Interviewer: The target is 2-C-methyl-D-erythritol 2,4-cyclodiphosphate synthase from Petrotogaceae.

Target sequence: MFRVGFGYDVHPFEKGKKLYLGGIEVNSDLGLKGHSDGDVLIHSIIDALLGACGYENIGELFPETEEYKNIDSKILLKKTMEKLSNIKIINIDTTVVTSYVKINKYKTEMKELLSKLMRISPSQVNIKGKSGNSLGIGGKNEGIEAYCVVLIECGE

Starting binder: NIEALEQRLFALARRAAAIVDRPASGDVTPEEHERYMAELAEINRQLRETNRQLMEEQRRRAAQ

Co-folded model of the target and the binder:
Amino acid sequence: MFRVGFGYDVHPFEKGKKLYLGGIEVNSDLGLKGHSDGDVLIHSIIDALLGACGYENIGELFPETEEYKNIDSKILLKKTMEKLSNIKIINIDTTVVTSYVKINKYKTEMKELLSKLMRISPSQVNIKGKSGNSLGIGGKNEGIEAYCVVLIECGE
Amino acid sequence: NIEALEQRLFALARRAAAIVDRPASGDVTPEEHERYMAELAEINRQLRETNRQLMEEQRRRAAQ
């Protein structure tokens, strides 16, 4: 049977921190504040996958404890995929809202890395950038937002 | 039934995508932005509920 997940995450900017998006270090003077490495794109994907599988949110599986402090979000995604081993991802559609970072030059590398971590084809992962129209946290350049829609097939 | 619940998921997903992918425009007010965010939150709630109903229906069929 098919299931649909929707994920959303937002992190404010933090000076002096490295910026990670889609598992890639992006050249930036600002990073994202958070308990993990702040990779808002990966977090939105995890949120969507967990939602499709009936979990409430990422915090149910990965509490904000010392174990997960400053954790590499690529590791969180791998652990999520291990926990959800009985699903087949059909496609993933993502949107990154930022007026600060031009994500187009990183998209190919992001798709390759994310698809490898989830053991799917890069053609199953789409990444769109939007400026946010000077509205919201992403549009007001206060941080970065990410959305994810995922279609999965669950077997018995 | 499972087919009806799956069609509901697809309709909700199309609505969410239409909001997220809406054209960049200088005519969106802060009030309209808040309305879009509230609509996305409601769609996500309905997606989660529909996924739970699918899981319950699958369990019911497996028990029969």

Designer: Every structure and outcome here comes from computation, not measurement.

Interviewer: The first round is D21F. In the binder's first helix, D21 forms a salt bridge with target K128 and a backbone hydrogen bond to K130, near the like-charged D93. Is the substitution predicted to be harmful or helpful?

Designer: Very harmful, apparently. The binder no longer has a reliable modelled position. Phenylalanine cannot pair with lysine's charge, so losing the salt bridge is a plausible cause.

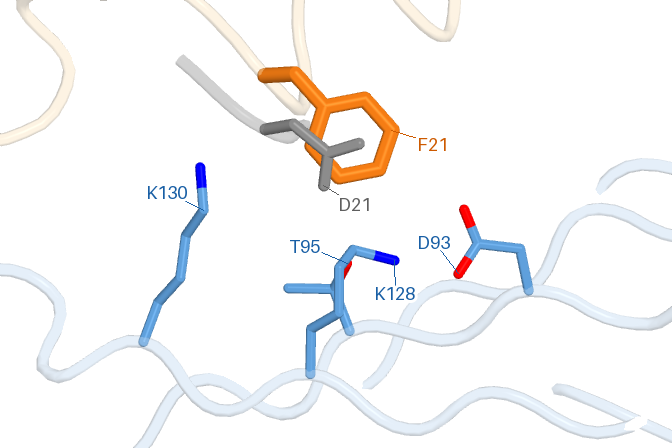
D21F beside target D93, T95, K128 and K130, with the old side chain gray, the new one orange and target residues blue. Throughout, dashed lines are the polar contacts of just the one model drawn; some don't hold up in repeat predictions, and the text doesn't count them.

Interviewer: Binder F10 rests on target F2 and V4, and N44, in the second helix, on target F6. Rate the prediction for F10N with N44Y: helps, hurts, or neutral?

Designer: Hurts. The docking becomes uncertain. Removing a hydrophobic ring or crowding F6 could be responsible, but the pair cannot be separated.

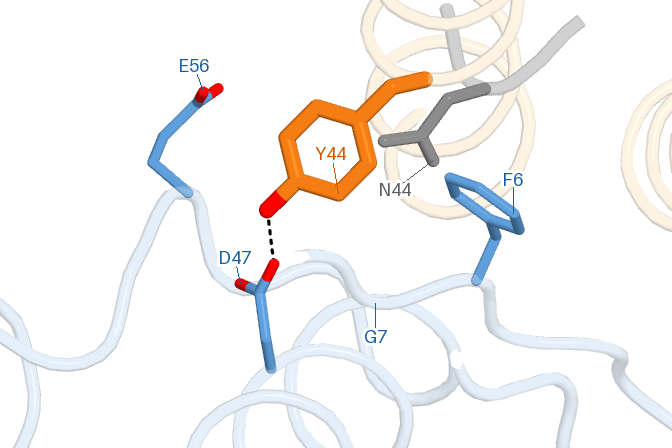
N44Y near target F6, G7, D47 and E56.

Interviewer: Binder P23, late in the first helix, grazes target N133. Classify predicted binding after P23D as increased, decreased, or unchanged.

Designer: Essentially unchanged. Aspartate only brushes target Y147. Binder A24 gains packing on target K130 while other contacts fade, perhaps cancelling out. The starting design stays.

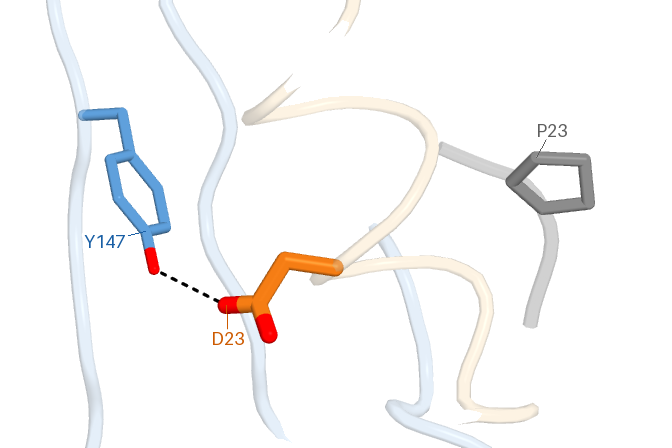
P23D near target Y147, with the old binder overlaid on the new pose.

Interviewer: Binder L54, in the second helix, lies against target M1. Does L54G tend to improve or spoil modelled binding?

Designer: It improves it greatly, giving the best design so far. Glycine hardly touches the target, but binder L5 and E6 now pack on M1, and R22 gains a backbone hydrogen bond to target K130. Glycine usually destabilizes helices, but here removing bulk may let M1 settle against the first helix.

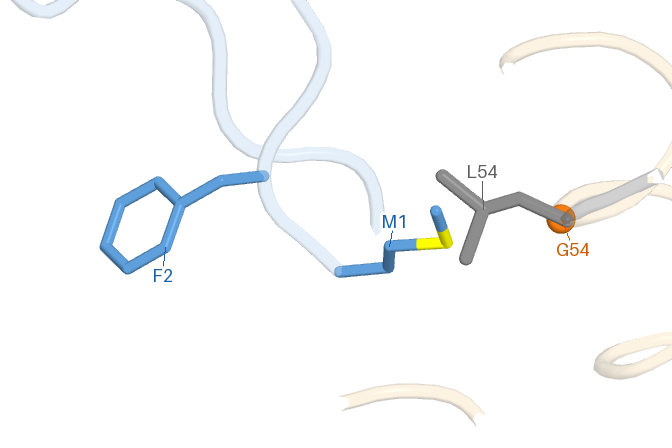
L54G beside target M1 and F2.

Interviewer: Binder E6 packs on target M1 and F2 and hydrogen-bonds to F2's backbone, while P30, starting the second helix, skims target L135. Is E6D with P30I harmful or helpful?

Designer: Very harmful, the prediction says. Aspartate still touches F2 but loses the hydrogen bond and M1, and I30 finds no lasting partner. The shorter acid probably cannot reach, though P30I may contribute.

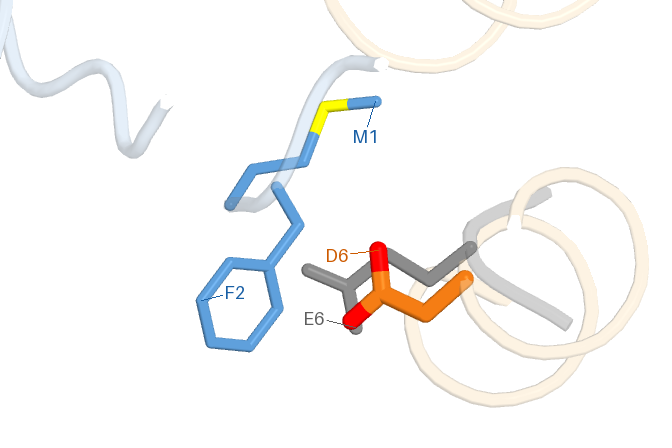
E6D beside target M1 and F2.

Interviewer: Binder M37, in the second helix, sits against target Y8 and Y147. Rate M37H: helps, hurts, or neutral?

Designer: Neutral, as modelled. Histidine keeps both contacts and hydrogen-bonds to Y147. Tyrosines offer both rings and hydroxyls, which may explain why either residue fits. Methionine stays.

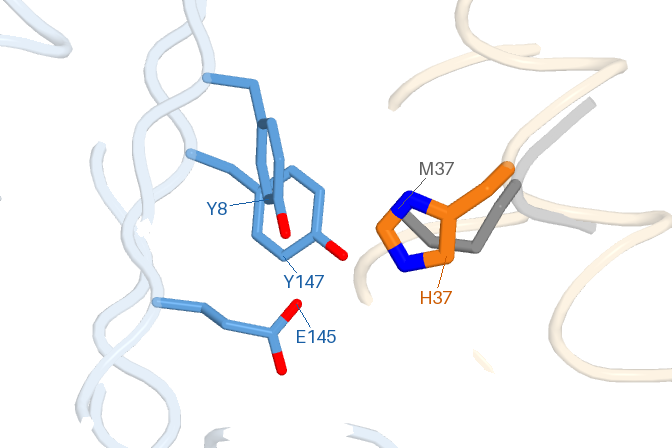
M37H near target Y8, E145 and Y147.

Interviewer: Binder L5, early in the first helix, touches target M1. Is predicted binding increased, decreased, or unchanged by L5T?

Designer: Decreased. Threonine still meets M1, but binder L9 loses target R3. A smaller, more polar residue that favors helices less may support this end poorly.

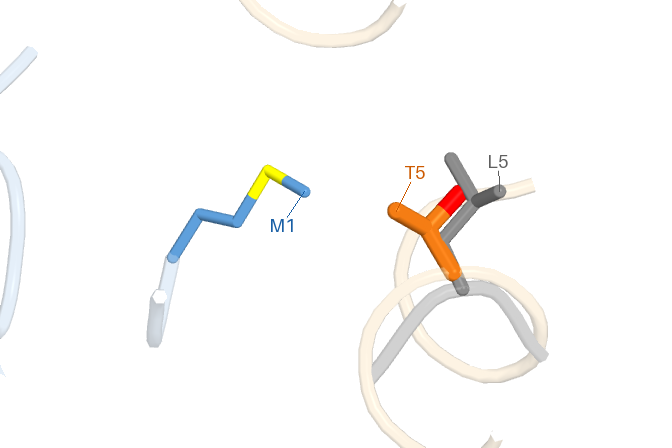
L5T beside target M1.

Interviewer: Binder A17, in the first helix, has no consistent contact, and M55, in the second, packs on target R3 and C53. Does A17L with M55I improve or spoil the prediction?

Designer: It improves it, and both are carried forward. L17 reaches target V149, while I55 keeps R3 but leaves C53. The added hydrophobic packing is an appealing explanation, although neither substitution is tried alone.

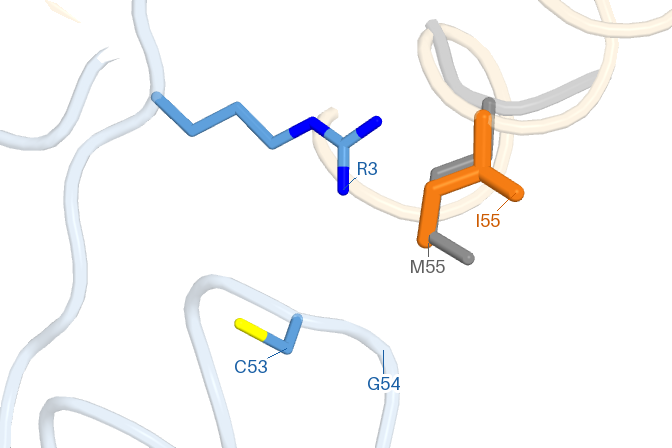
M55I near target R3, C53 and G54.

Interviewer: Binder L40, in the second helix, contacts target F6 and Y147. Is L40I harmful or helpful?

Designer: Harmful, by prediction. Isoleucine keeps only F6, and binder V20 loses a backbone hydrogen bond to target K130. Branching closer to the backbone may fit this aromatic surface less well.

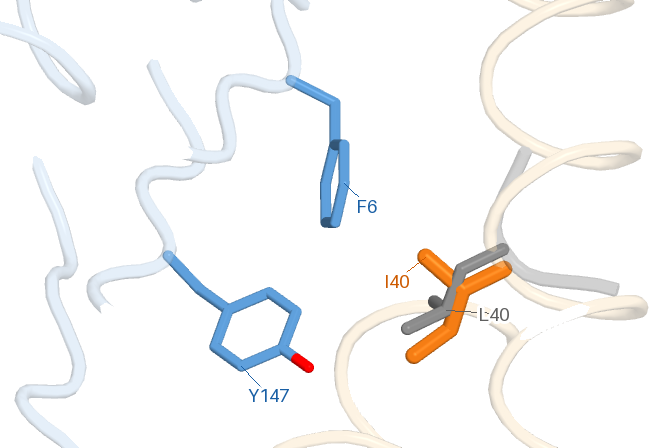
L40I beside target F6 and Y147.

Interviewer: Binder P23 now has no steady partner. Rate P23V: helps, hurts, or neutral?

Designer: Helps, in the model, and this becomes the best design so far. Valine barely meets target G132 and Y147. However, binder A24 packs on target K130 and bonds backbone to backbone with G132, and binder G26 gains a backbone hydrogen bond to N133. Some other contacts lapse. Since aspartate brought no gain, removing proline seems insufficient; valine may position the neighboring backbone better.

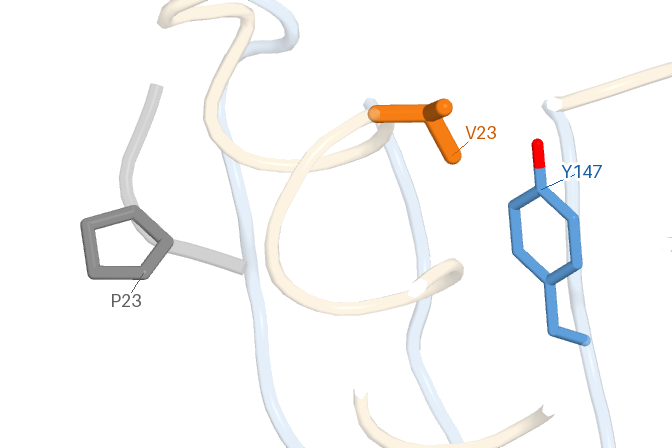
P23V near target Y147, with the old binder overlaid on the new pose.

Interviewer: Binder I2, at the first helix's tip, packs on target M1. How would you classify predicted binding after I2F?

Designer: About unchanged. Phenylalanine also covers M1, and binder F10 regains target V4. Either hydrophobic shape seems adequate, and isoleucine stays.

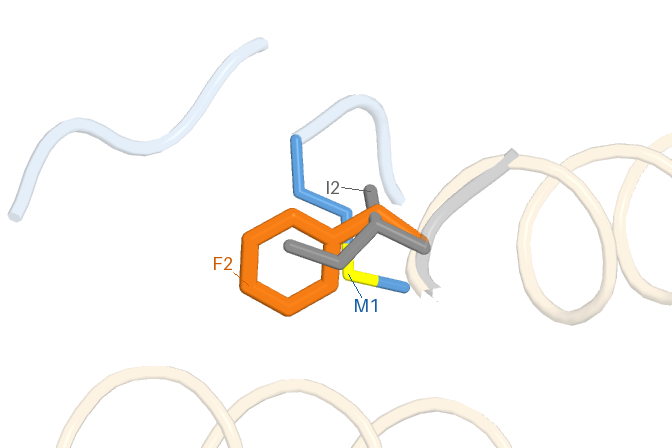
I2F beside target M1.

Interviewer: Binder R48, in the second helix, forms a salt bridge with target D47. Does R48K tend to improve or spoil computed binding?

Designer: It seems to do neither. Lysine switches to target E56, making a salt bridge and a hydrogen bond to its backbone. Trading one acidic partner for another probably breaks even, so arginine remains.

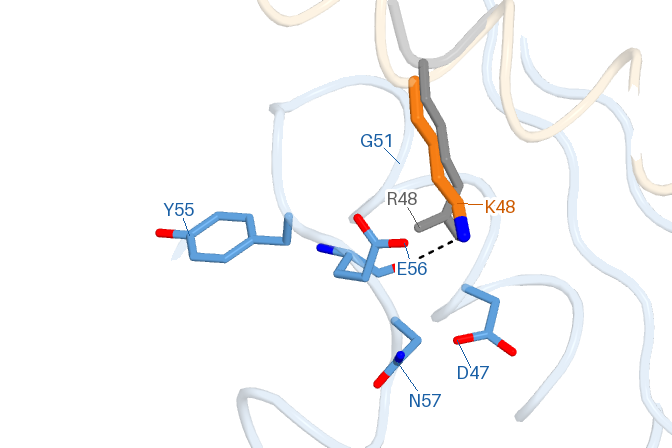
R48K among target D47, G51, Y55, E56 and N57.

Interviewer: Binder Q58, late in the second helix, packs on target M1 and hydrogen-bonds to R3 and the C154 backbone. Is Q58E predicted to be harmful or helpful?

Designer: Neither, apparently. Glutamate makes a salt bridge with R3 and bonds to M1's backbone, but gives up C154. The exchange looks even, and glutamine is kept.

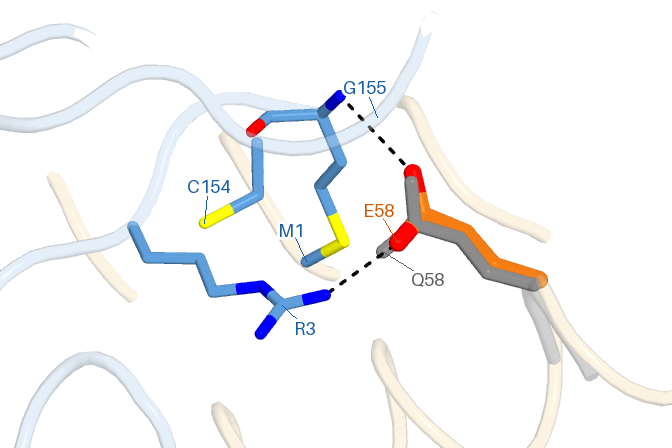
Q58E near target M1, R3, C154 and G155.

Interviewer: Binder E6 still holds target M1 and F2, and V23 grazes G132 and Y147. Rate E6D with V23I: helps, hurts, or neutral?

Designer: Hurts badly, the model suggests. D6 again loses M1 and the hydrogen bond to F2, binder L5 slips off M1, and I23 merely brushes Y147. Both pairs containing E6D fall sharply, which implicates it without isolating it.

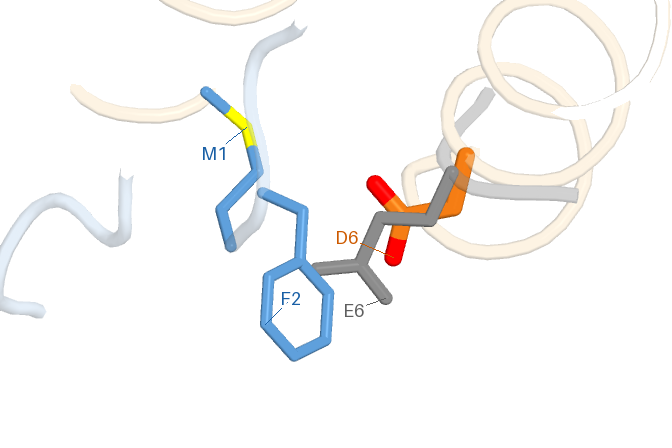
E6D next to target M1 and F2.

Interviewer: Binder P30 skims target L135, and L40 now packs only on F6. Classify P30N with L40G: increased, decreased, or unchanged?

Designer: Predicted binding is decreased. N30 remains marginal, G40 scarcely reaches F6, and binder M37 loses target Y147. Alongside L40I, this suggests leucine's shape matters, though P30N could share the blame.

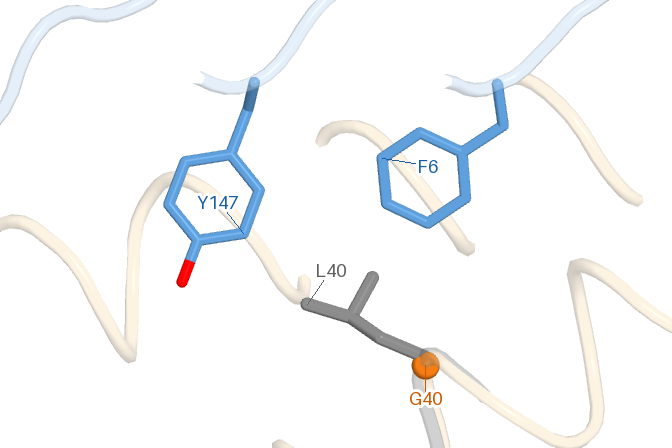
L40G near target F6 and Y147.

Interviewer: Binder S25, ending the first helix, lightly touches target K130, G132 and N133. Does S25N improve or spoil the prediction?

Designer: Neither, so serine stays. Asparagine packs on K130 and hydrogen-bonds to it. The contacts don't explain why that brings no gain.

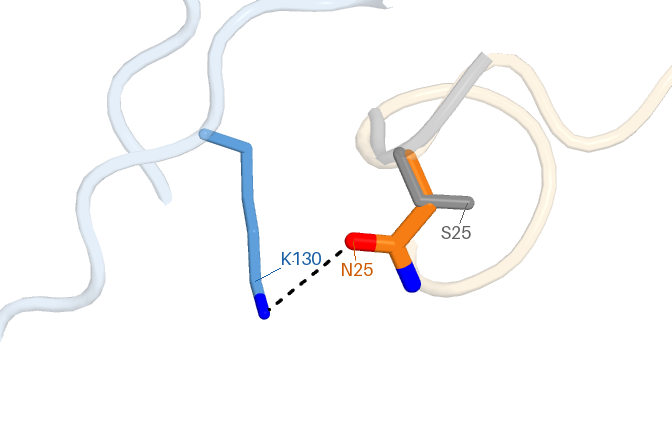
S25N beside target K130.

Interviewer: Binder L47, in the second helix, rests on target V4. Is L47Y harmful or helpful?

Designer: Harmful, according to the prediction. Tyrosine spreads over target V4, G5, F6 and G51 and hydrogen-bonds to F6's backbone, yet binder M37 loses target Y147. The larger ring may displace the helix, so more contacts need not mean a better fit.

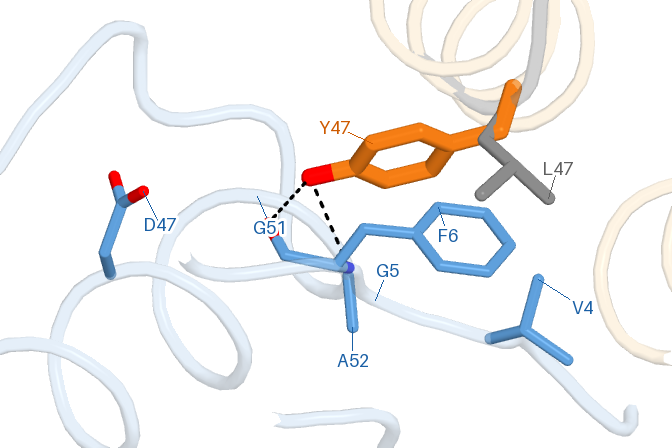
L47Y among target V4, G5, F6, D47, G51 and A52.

Interviewer: Which design comes out best overall?

Designer: The one carrying A17L, P23V, L54G and M55I. It ranks far above the start, with a confidently predicted interface.

Final binder: NIEALEQRLFALARRALAIVDRVASGDVTPEEHERYMAELAEINRQLRETNRQGIEEQRRRAAQ

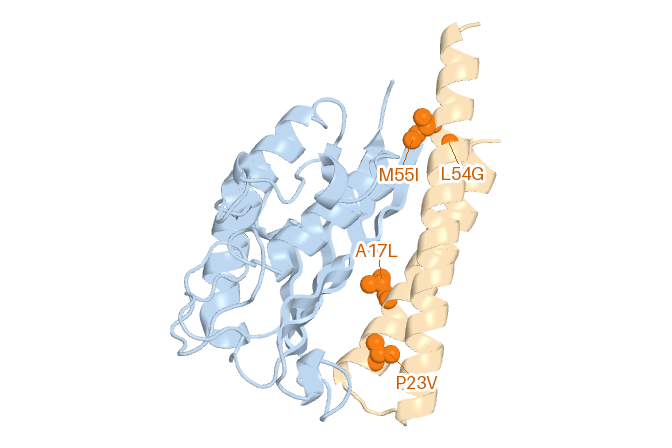
The final complex, with the target pale blue, the binder pale orange and side chains differing from the start as orange spheres.

Interviewer: What does this target want from a binder?

Designer: The predictions favor hydrophobic cover along its strands: binder I2 and L5 on target M1, L9 and L47 on V4, F10 on F2, L17 on V149, V20 and M37 on Y147, and L40 on F6.

They also favor polar anchors with the right reach and charge: binder E6 bonded to target F2's backbone, D21 paired with K128, and N51 bonded to the V4 and G51 backbones. Glycine at binder position 54 appears to make room for target M1, and valine at 23 seems to help the adjoining backbone meet target G132 and N133. Binder positions 2, 25, 37, 48 and 58 tolerate the alternatives tried.

The predictions argue against phenylalanine at 21, threonine at 5, isoleucine at 40 and tyrosine at 47. On evidence from paired substitutions only, they also discourage aspartate at 6, glycine at 40, and F10N together with N44Y.